The target is S-adenosylmethionine decarboxylase proenzyme from Gammaproteobacteria.

Target sequence: MKPLGQHYLMECDGVDKTLLANPEQLKNVLYQSAQAANAQVLLGHCHHFGEGQGVTGVLLLQESHISIHTWPEYAYAAIDVFMCGEAQPQRAIEVLLMSLQPTHHRCQLIARSPLMMAQGRVAPYVL

Starting minibinder: MVDIYDVKSKDLKSALRKVIREFEKKGKKVDADPQEIGGERRVLVEAVDKDNNVDFRIFRVLN

Structure prediction before any mutation:
Amino acid sequence: MKPLGQHYLMECDGVDKTLLANPEQLKNVLYQSAQAANAQVLLGHCHHFGEGQGVTGVLLLQESHISIHTWPEYAYAAIDVFMCGEAQPQRAIEVLLMSLQPTHHRCQLIARSPLMMAQGRVAPYVL
Amino acid sequence: MVDIYDVKSKDLKSALRKVIREFEKKGKKVDADPQEIGGERRVLVEAVDKDNNVDFRIFRVLN
């Protein structure tokens, strides 16, 4: 049974530092990731903390969101891909990996659903 | 670690079967997602373990 939402949390190490300090390129990467997942972008913004410094960026989607926060000084990006409905967030992850080309990454997938829909584990006793 | 592999079209099925079998032997739930993006054929293999850790393999398919 498919959960209501799928939430990927990803660490990317060894990413090109110039890319991680470039809000326009990162915004384009996020847009391409949303398109690959068949997600509709409602709003997008990347904030640059200064020349050579990190970027925090987010796309608001009809299907939830994608976000990134970068630390060029560590060659590191922290990424959230949260999507629901008919979107395919694994395809956004693929684009992110191909675009960022990390030397090492770690990813977790967390199912997002109401507690009442948990597979037979939801107790009828709510205190 | 990003594992991207170039594979010839004739070898894709056997390469996918090998990777899927390796993940399943480790008790992971595996999904393979073929795509075509800008004329490039790719297959994303996703394997999820019981602790929600995800491993990926990306195949770029050559002629």
């Amino acid at each position: 049974m498919k959960p209501l939402g799928q939430h990927y949390l990803m660490e990317c190490d060894g990413v090109d530092k110039t890319l991680l300090a470039n809000p326009e390129q990162l915004k384009n990467v996020l847009y391409q990731s949303a398109q690959a997942a068949n997600a509709q972008v409602l709003l997008g913004h990347c904030h640059h903390f200064g020349e050579g410094q990190g970027v925090t960026g987010v796309l608001l989607l009809q299907e939830s969101h994608i976000s990134i926060h970068t630390w060029p000084e560590y060659a590191y990006a922290a990424i959230d891909v949260f999507m629901c409905g008919e979107a395919q967030p694994q395809r956004a992850i693929e684009v992110l990996l191909m675009s960022l080309q990390p030397t090492h990454h770690r990813c977790q997938l967390i199912a997002r659903s109401p507690l009442m829909m948990a597979q037979g584990r939801v107790a009828p006793y709510v205190l | 670690m990003v594992d991207i592999y170039d594979v010839k079209s004739k070898d894709l099925k056997s390469a996918l079967r090998k990777v899927i079998r390796e993940f399943e032997k480790k008790g992971k739930k595996v999904d393979a997602d073929p795509q075509e993006i800008g004329g490039e054929r790719r297959v994303l293999v996703e394997a999820v373990d019981k602790d929600n850790n995800v491993d990926f393999r990306i195949f770029r398919v050559l002629n």

All structures here were predicted, and the binding outcomes were computed from their interfaces rather than measured.

## Round 1

The binder mutations Q35->V and E46->K were predicted to weaken binding relative to the starting design, which remained the reference. Q35, on strand 2, had hydrogen-bonded to target E94, and E46, on strand 3, to target Y8. Valine has no polar group and lysine reverses the charge, so either could have cost a bond, but the variant could not be placed reliably.

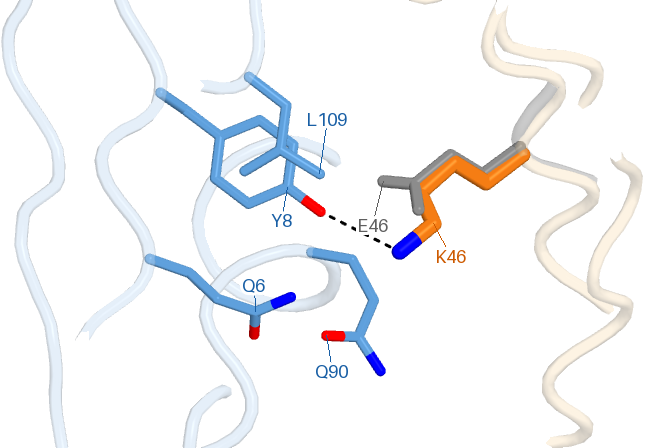
E46->K near target Y8, Q90 and L109, with the old side chain gray, the new one orange and target residues blue. The close-ups each come from a single predicted structure, whose polar contacts are dashed; some don't hold up in repeat predictions, and the text doesn't count them.

## Round 2

L44->Y with V54->I scored far below the reference. L44, on strand 3, had rested against target Q90 and E94, while V54, on strand 4, paired backbones with target C107 and lay against its neighbours Q108 and L109. Both replacements add bulk, so crowding is plausible, though the pose was too uncertain to show it.

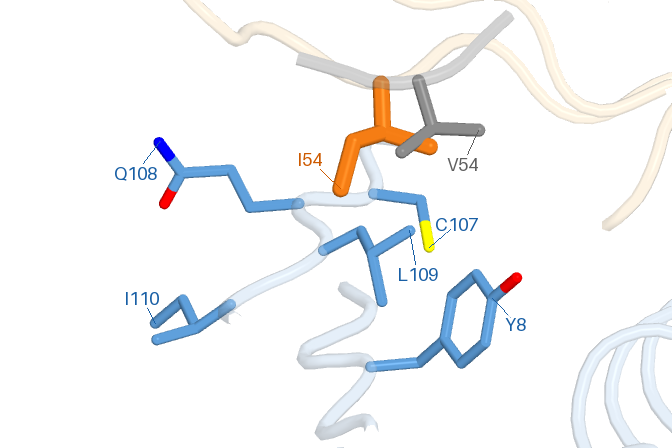
V54->I laid onto the earlier pose, beside target Y8, C107, Q108 and L109.

## Round 3

R42->I and E46->R together were predicted to impair binding. On strand 3, R42 had formed a salt bridge with target E94 and leaned on target M98. Isoleucine cannot keep that bridge, and arginine again put a positive charge where E46 had bonded to target Y8. No dependable pose emerged, and the two effects could not be separated.

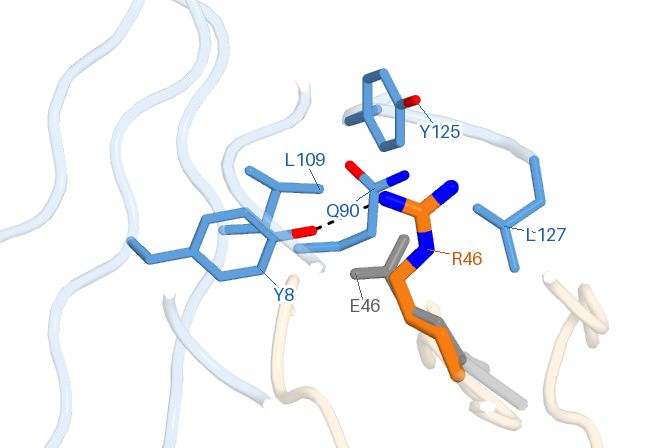
E46->R with target Y8, Q90 and L109.

## Round 4

With N53->M and I58->V, the design was predicted to bind more weakly. Both sit on strand 4, where N53 had only grazed target C107 and Q108, and I58 had met target M98. The shorter valine may have reached that methionine less well, but the new contacts were unresolved.

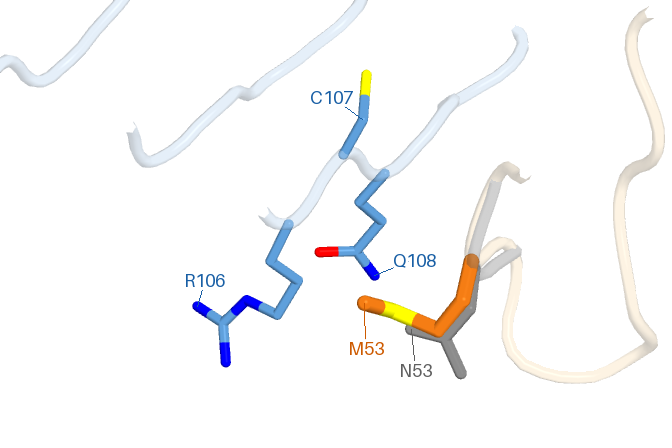
N53->M alongside target R106, C107 and Q108.

## Round 5

D33->Q plus N52->Q was predicted to weaken binding sharply. D33, on strand 2, had hydrogen-bonded to target Q90 and formed a salt bridge with target R91; N52, on strand 4, had paired backbones with target L109. Glutamine could keep a backbone bond but not a salt bridge, making the lost charge the likelier cause, although no reliable pose confirmed this.

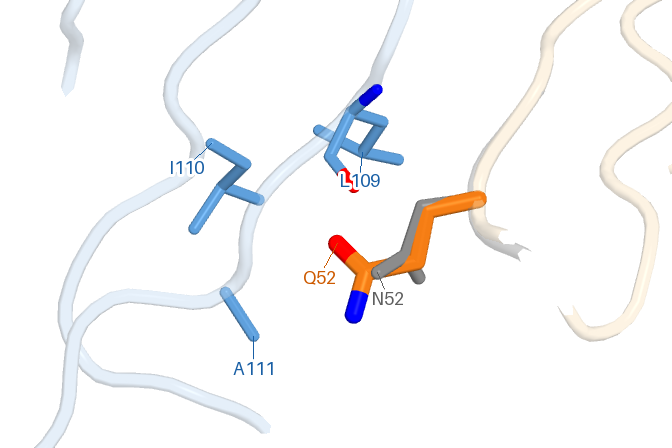
N52->Q beside target L109, I110 and A111.

## Round 6

The pair L44->R and I58->K scored far below the reference. Long, positively charged side chains replaced the hydrophobic ones that had covered target Q90, E94 and M98. The binder's placement became uncertain, and any attraction to target E94 apparently failed to compensate.

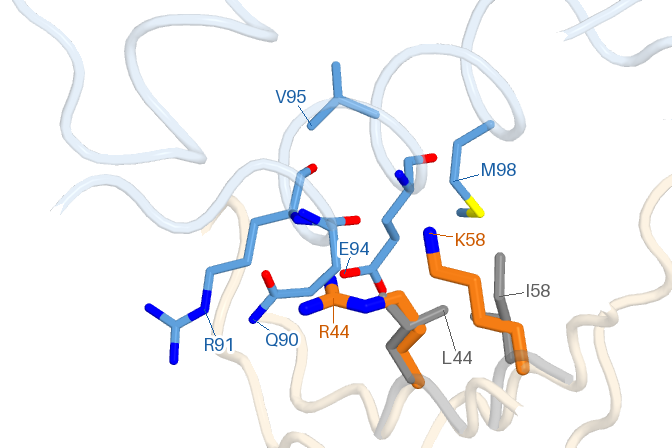
L44->R and I58->K laid onto the earlier pose, near target Q90, E94 and M98.

## Round 7

V2->Y and L44->K were predicted to impair binding severely. V2, in the N-terminal loop, had nestled against target L97 and P102. Tyrosine may have been too large there, and lysine a poor substitute for leucine against target Q90 and E94, but the model settled on no clear arrangement.

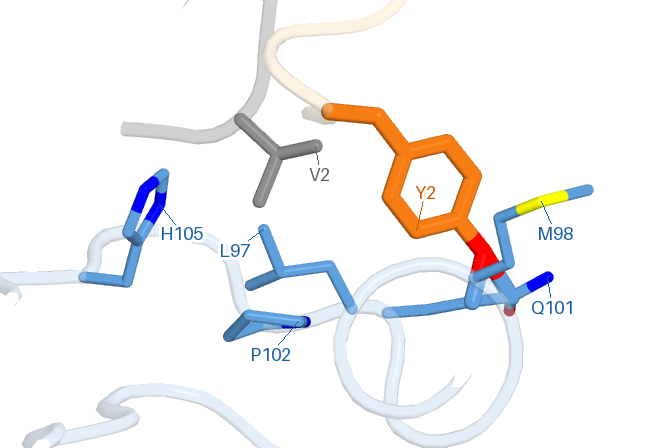
V2->Y among target L97, P102 and H105.

## Round 8

Combining L44->S with R60->M gave much weaker predicted binding, so the starting design was still the reference. R60, on strand 4, had made no consistent target contact. That points toward position 44, where serine offers little of leucine's nonpolar surface, though there was no trustworthy pose to inspect.

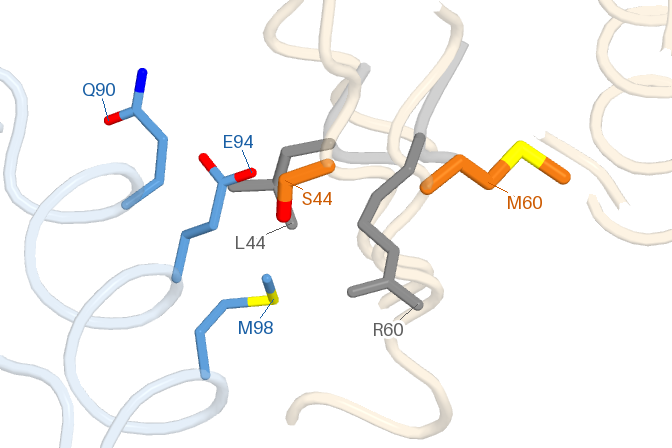
L44->S and R60->M laid onto the earlier pose, with target Q90, E94 and M98.

## Round 9

M1->G and Q35->S were predicted to strengthen binding greatly, and both entered the new reference. M1 had only skimmed target residues T103 to H105, whereas G1 made backbone hydrogen bonds to H104 and H105 in that stretch. S35 kept glutamine's contact with target R91 and its bond to target E94.

Nearby, binder P34 gained a backbone bond to target R91, and binder I37 settled against target E94 and V95. Binder D33 lost its bond to target Q90, and binder L44 its contact with target E94. Smaller residues may have let both segments approach more closely, but neither mutation was tested alone.

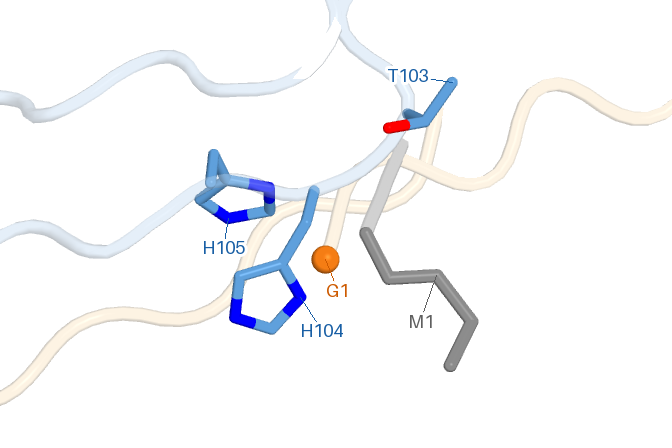
M1->G next to target T103, H104 and H105.

## Round 10

L44->I with N53->I scored far below the new reference. L44 had still touched target Q90, while N53 remained peripheral. Isoleucine branches closer to the backbone than leucine, so shape may matter at position 44 as well as hydrophobicity. With the pose uncertain, a cost at position 53 could not be excluded.

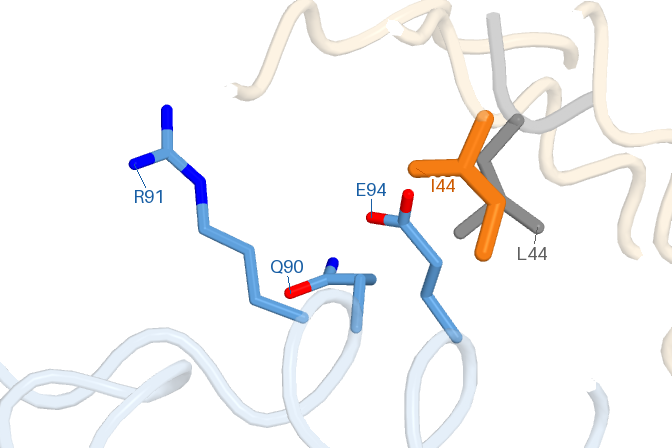
L44->I near target Q90, R91 and E94.

## Round 11

A design carrying D33->A and D55->S was predicted to bind far more weakly. Alanine gave up the salt bridge to target R91, and serine lost a faint strand 4 contact with target H105. Binder G1 also lost its bonds to target H104 and H105. New contacts from binder I37 and V54 to target A36 and Y8, respectively, apparently could not replace these polar interactions.

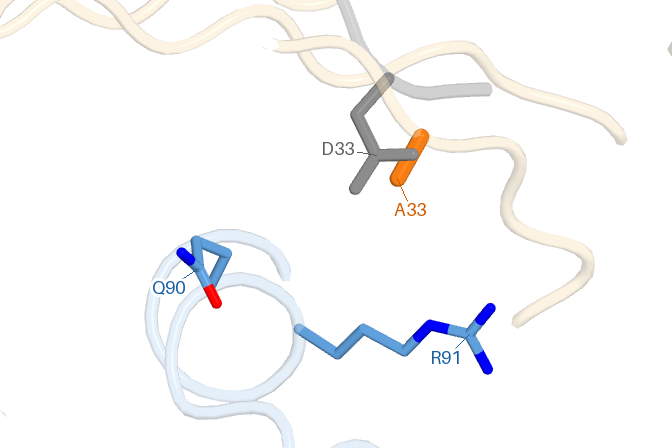
D33->A with target Q90 and R91.

## Round 12

G1->M and R42->Q were predicted to weaken binding substantially. The restored methionine paired backbones with target T103 in place of glycine's bonds, while binder V2 lost hold of target H105. Q42 still touched target M98 but no longer engaged target E94. Both a rearranged terminus and the missing salt bridge could have contributed.

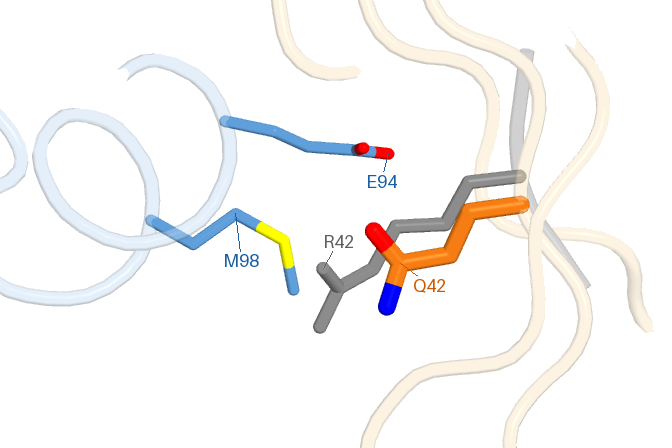
R42->Q beside target E94 and M98.

## Round 13

I37->K together with E46->H scored below the reference. In its loop, I37 had lain against target E94 and V95, and E46 had bonded to target Y8; neither replacement found a lasting partner. Even with an acid nearby, lysine seemed unable to stand in for a hydrophobic contact. The binder's N-terminal contacts shifted too, which complicates the reading.

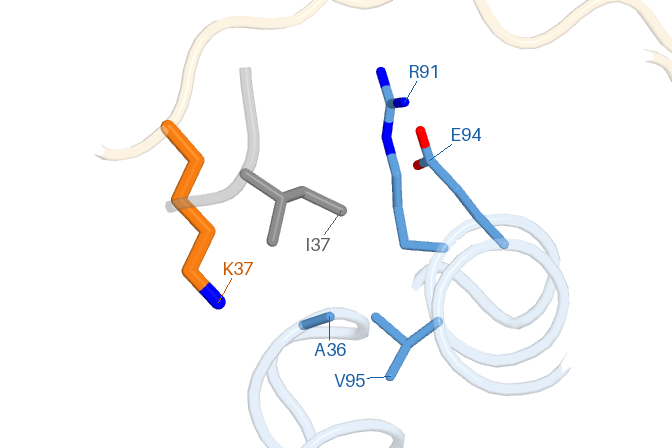
I37->K with target A36, R91, E94 and V95.

## Round 14

V2->S and D3->P were predicted to improve binding, and this variant became the reference. Position 2 traded contacts with target L97, P102 and H105 for backbone pairing with target T103. Binder G1 joined that pairing while losing its bond to target H105. P3 rested on that histidine, whereas D3 had lacked a steady partner. Proline may have both stiffened the terminus and supplied a surface for the histidine ring.

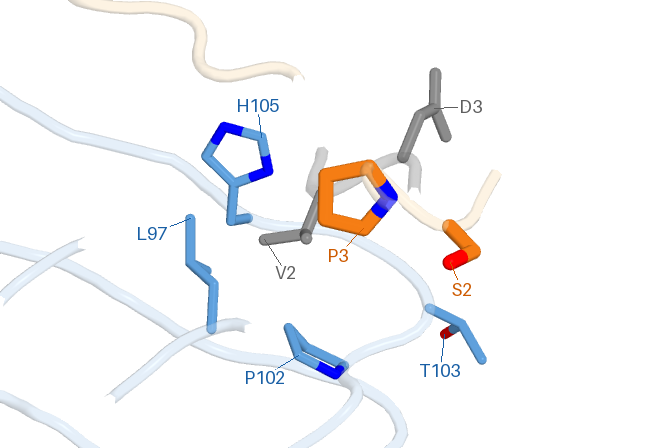
V2->S and D3->P, with the old binder laid onto the new pose, near target L97, P102, T103 and H105.

## Round 15

Predicted binding weakened with D33->T and N52->Q. Q52 preserved the backbone bond to target L109, but T33 merely brushed target R91, where aspartate had formed a salt bridge. As in rounds 5 and 11, losing the negative charge at position 33 was a likely cause.

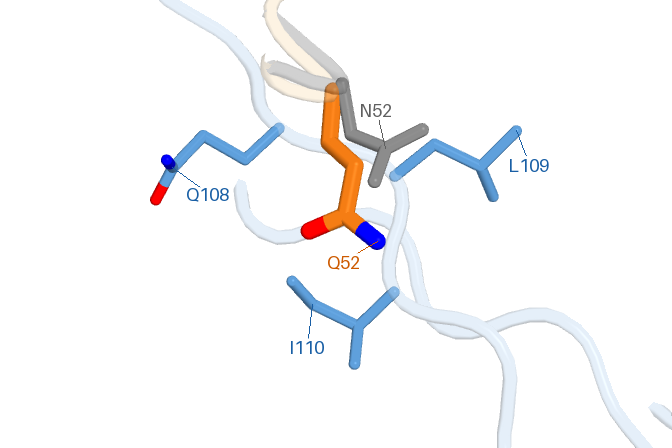
N52->Q alongside target Q108, L109 and I110.

## Round 16

S2->A plus E40->K scored below the reference. Both A2 and binder G1 lost backbone pairing with target T103, although binder P3 gained contacts with target L97 and P102. Loop residue E40 had scarcely reached target M98, and lysine made no stable contact. Serine may favor the terminal conformation that pairs with the target, though the charge reversal could also have mattered.

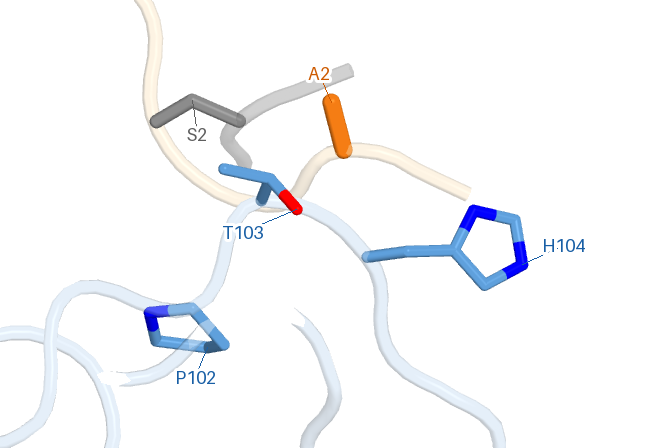
S2->A next to target P102, T103 and H104.

## Round 17

L44->T and F56->H were predicted to impair binding heavily. F56, on strand 4, had sat among target Y8, I93, L97, H105 and C107, a largely hydrophobic patch that should suit polar histidine less well. Threonine also shortened the side chain facing target Q90. The variant could not be positioned with confidence, and either change might explain the drop.

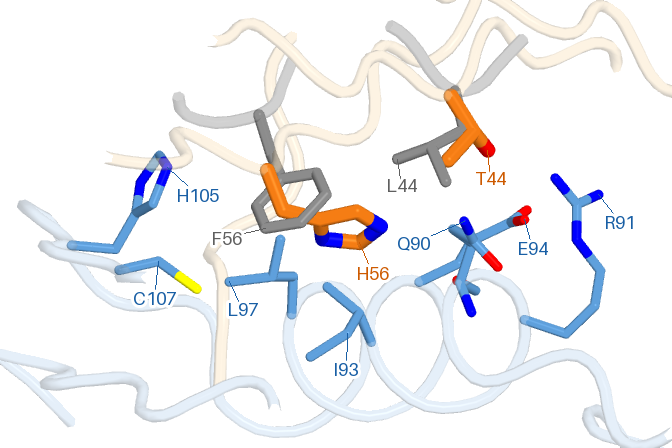
F56->H and L44->T laid onto the earlier pose, with target Q90, I93, L97, H105 and C107.

## What this target wants

The best design came from round 14 and carried M1->G, V2->S, D3->P and Q35->S. It was predicted to bind far more tightly than the start, with a confidently modelled interface.

Final sequence: GSPIYDVKSKDLKSALRKVIREFEKKGKKVDADPSEIGGERRVLVEAVDKDNNVDFRIFRVLN

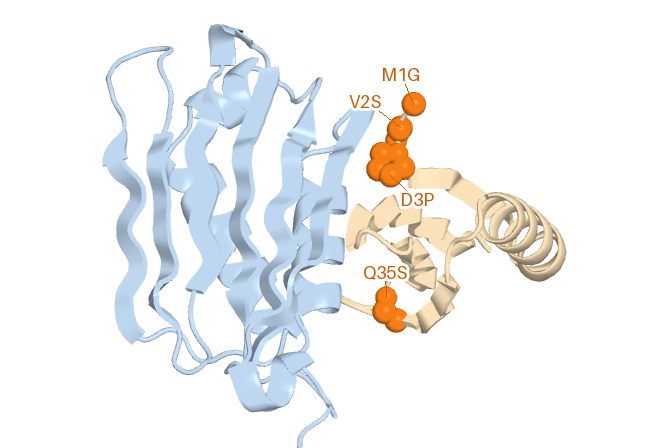
The final complex, with the target pale blue, the binder pale orange and side chains that differ from the start as orange spheres.

The predictions favor a binder strand that pairs with target C107 and L109 through the backbones of V54 and N52, places F56 in the hydrophobic patch, and sets I58 against target L97 and M98. At the N-terminus, they favor the compact G1, S2 and P3, which provide backbone bonds to target T103 and H104 and cover target H105.

Along the target helix, they favor an acid at binder position 33 for target R91, arginine at 42 for target E94, and a small hydrogen-bonding residue at 35 reaching both. Binder I37 and L44 add nonpolar contact there, while binder E46 bonds to target Y8 on the neighbouring sheet.

The predictions argue against neutralizing binder positions 33 or 42, making 46 basic, putting polar residues at 37, 56 or 58, or replacing L44, where even the isoleucine variant scored far lower. Because mutations always came in pairs, each single-position preference remains an inference.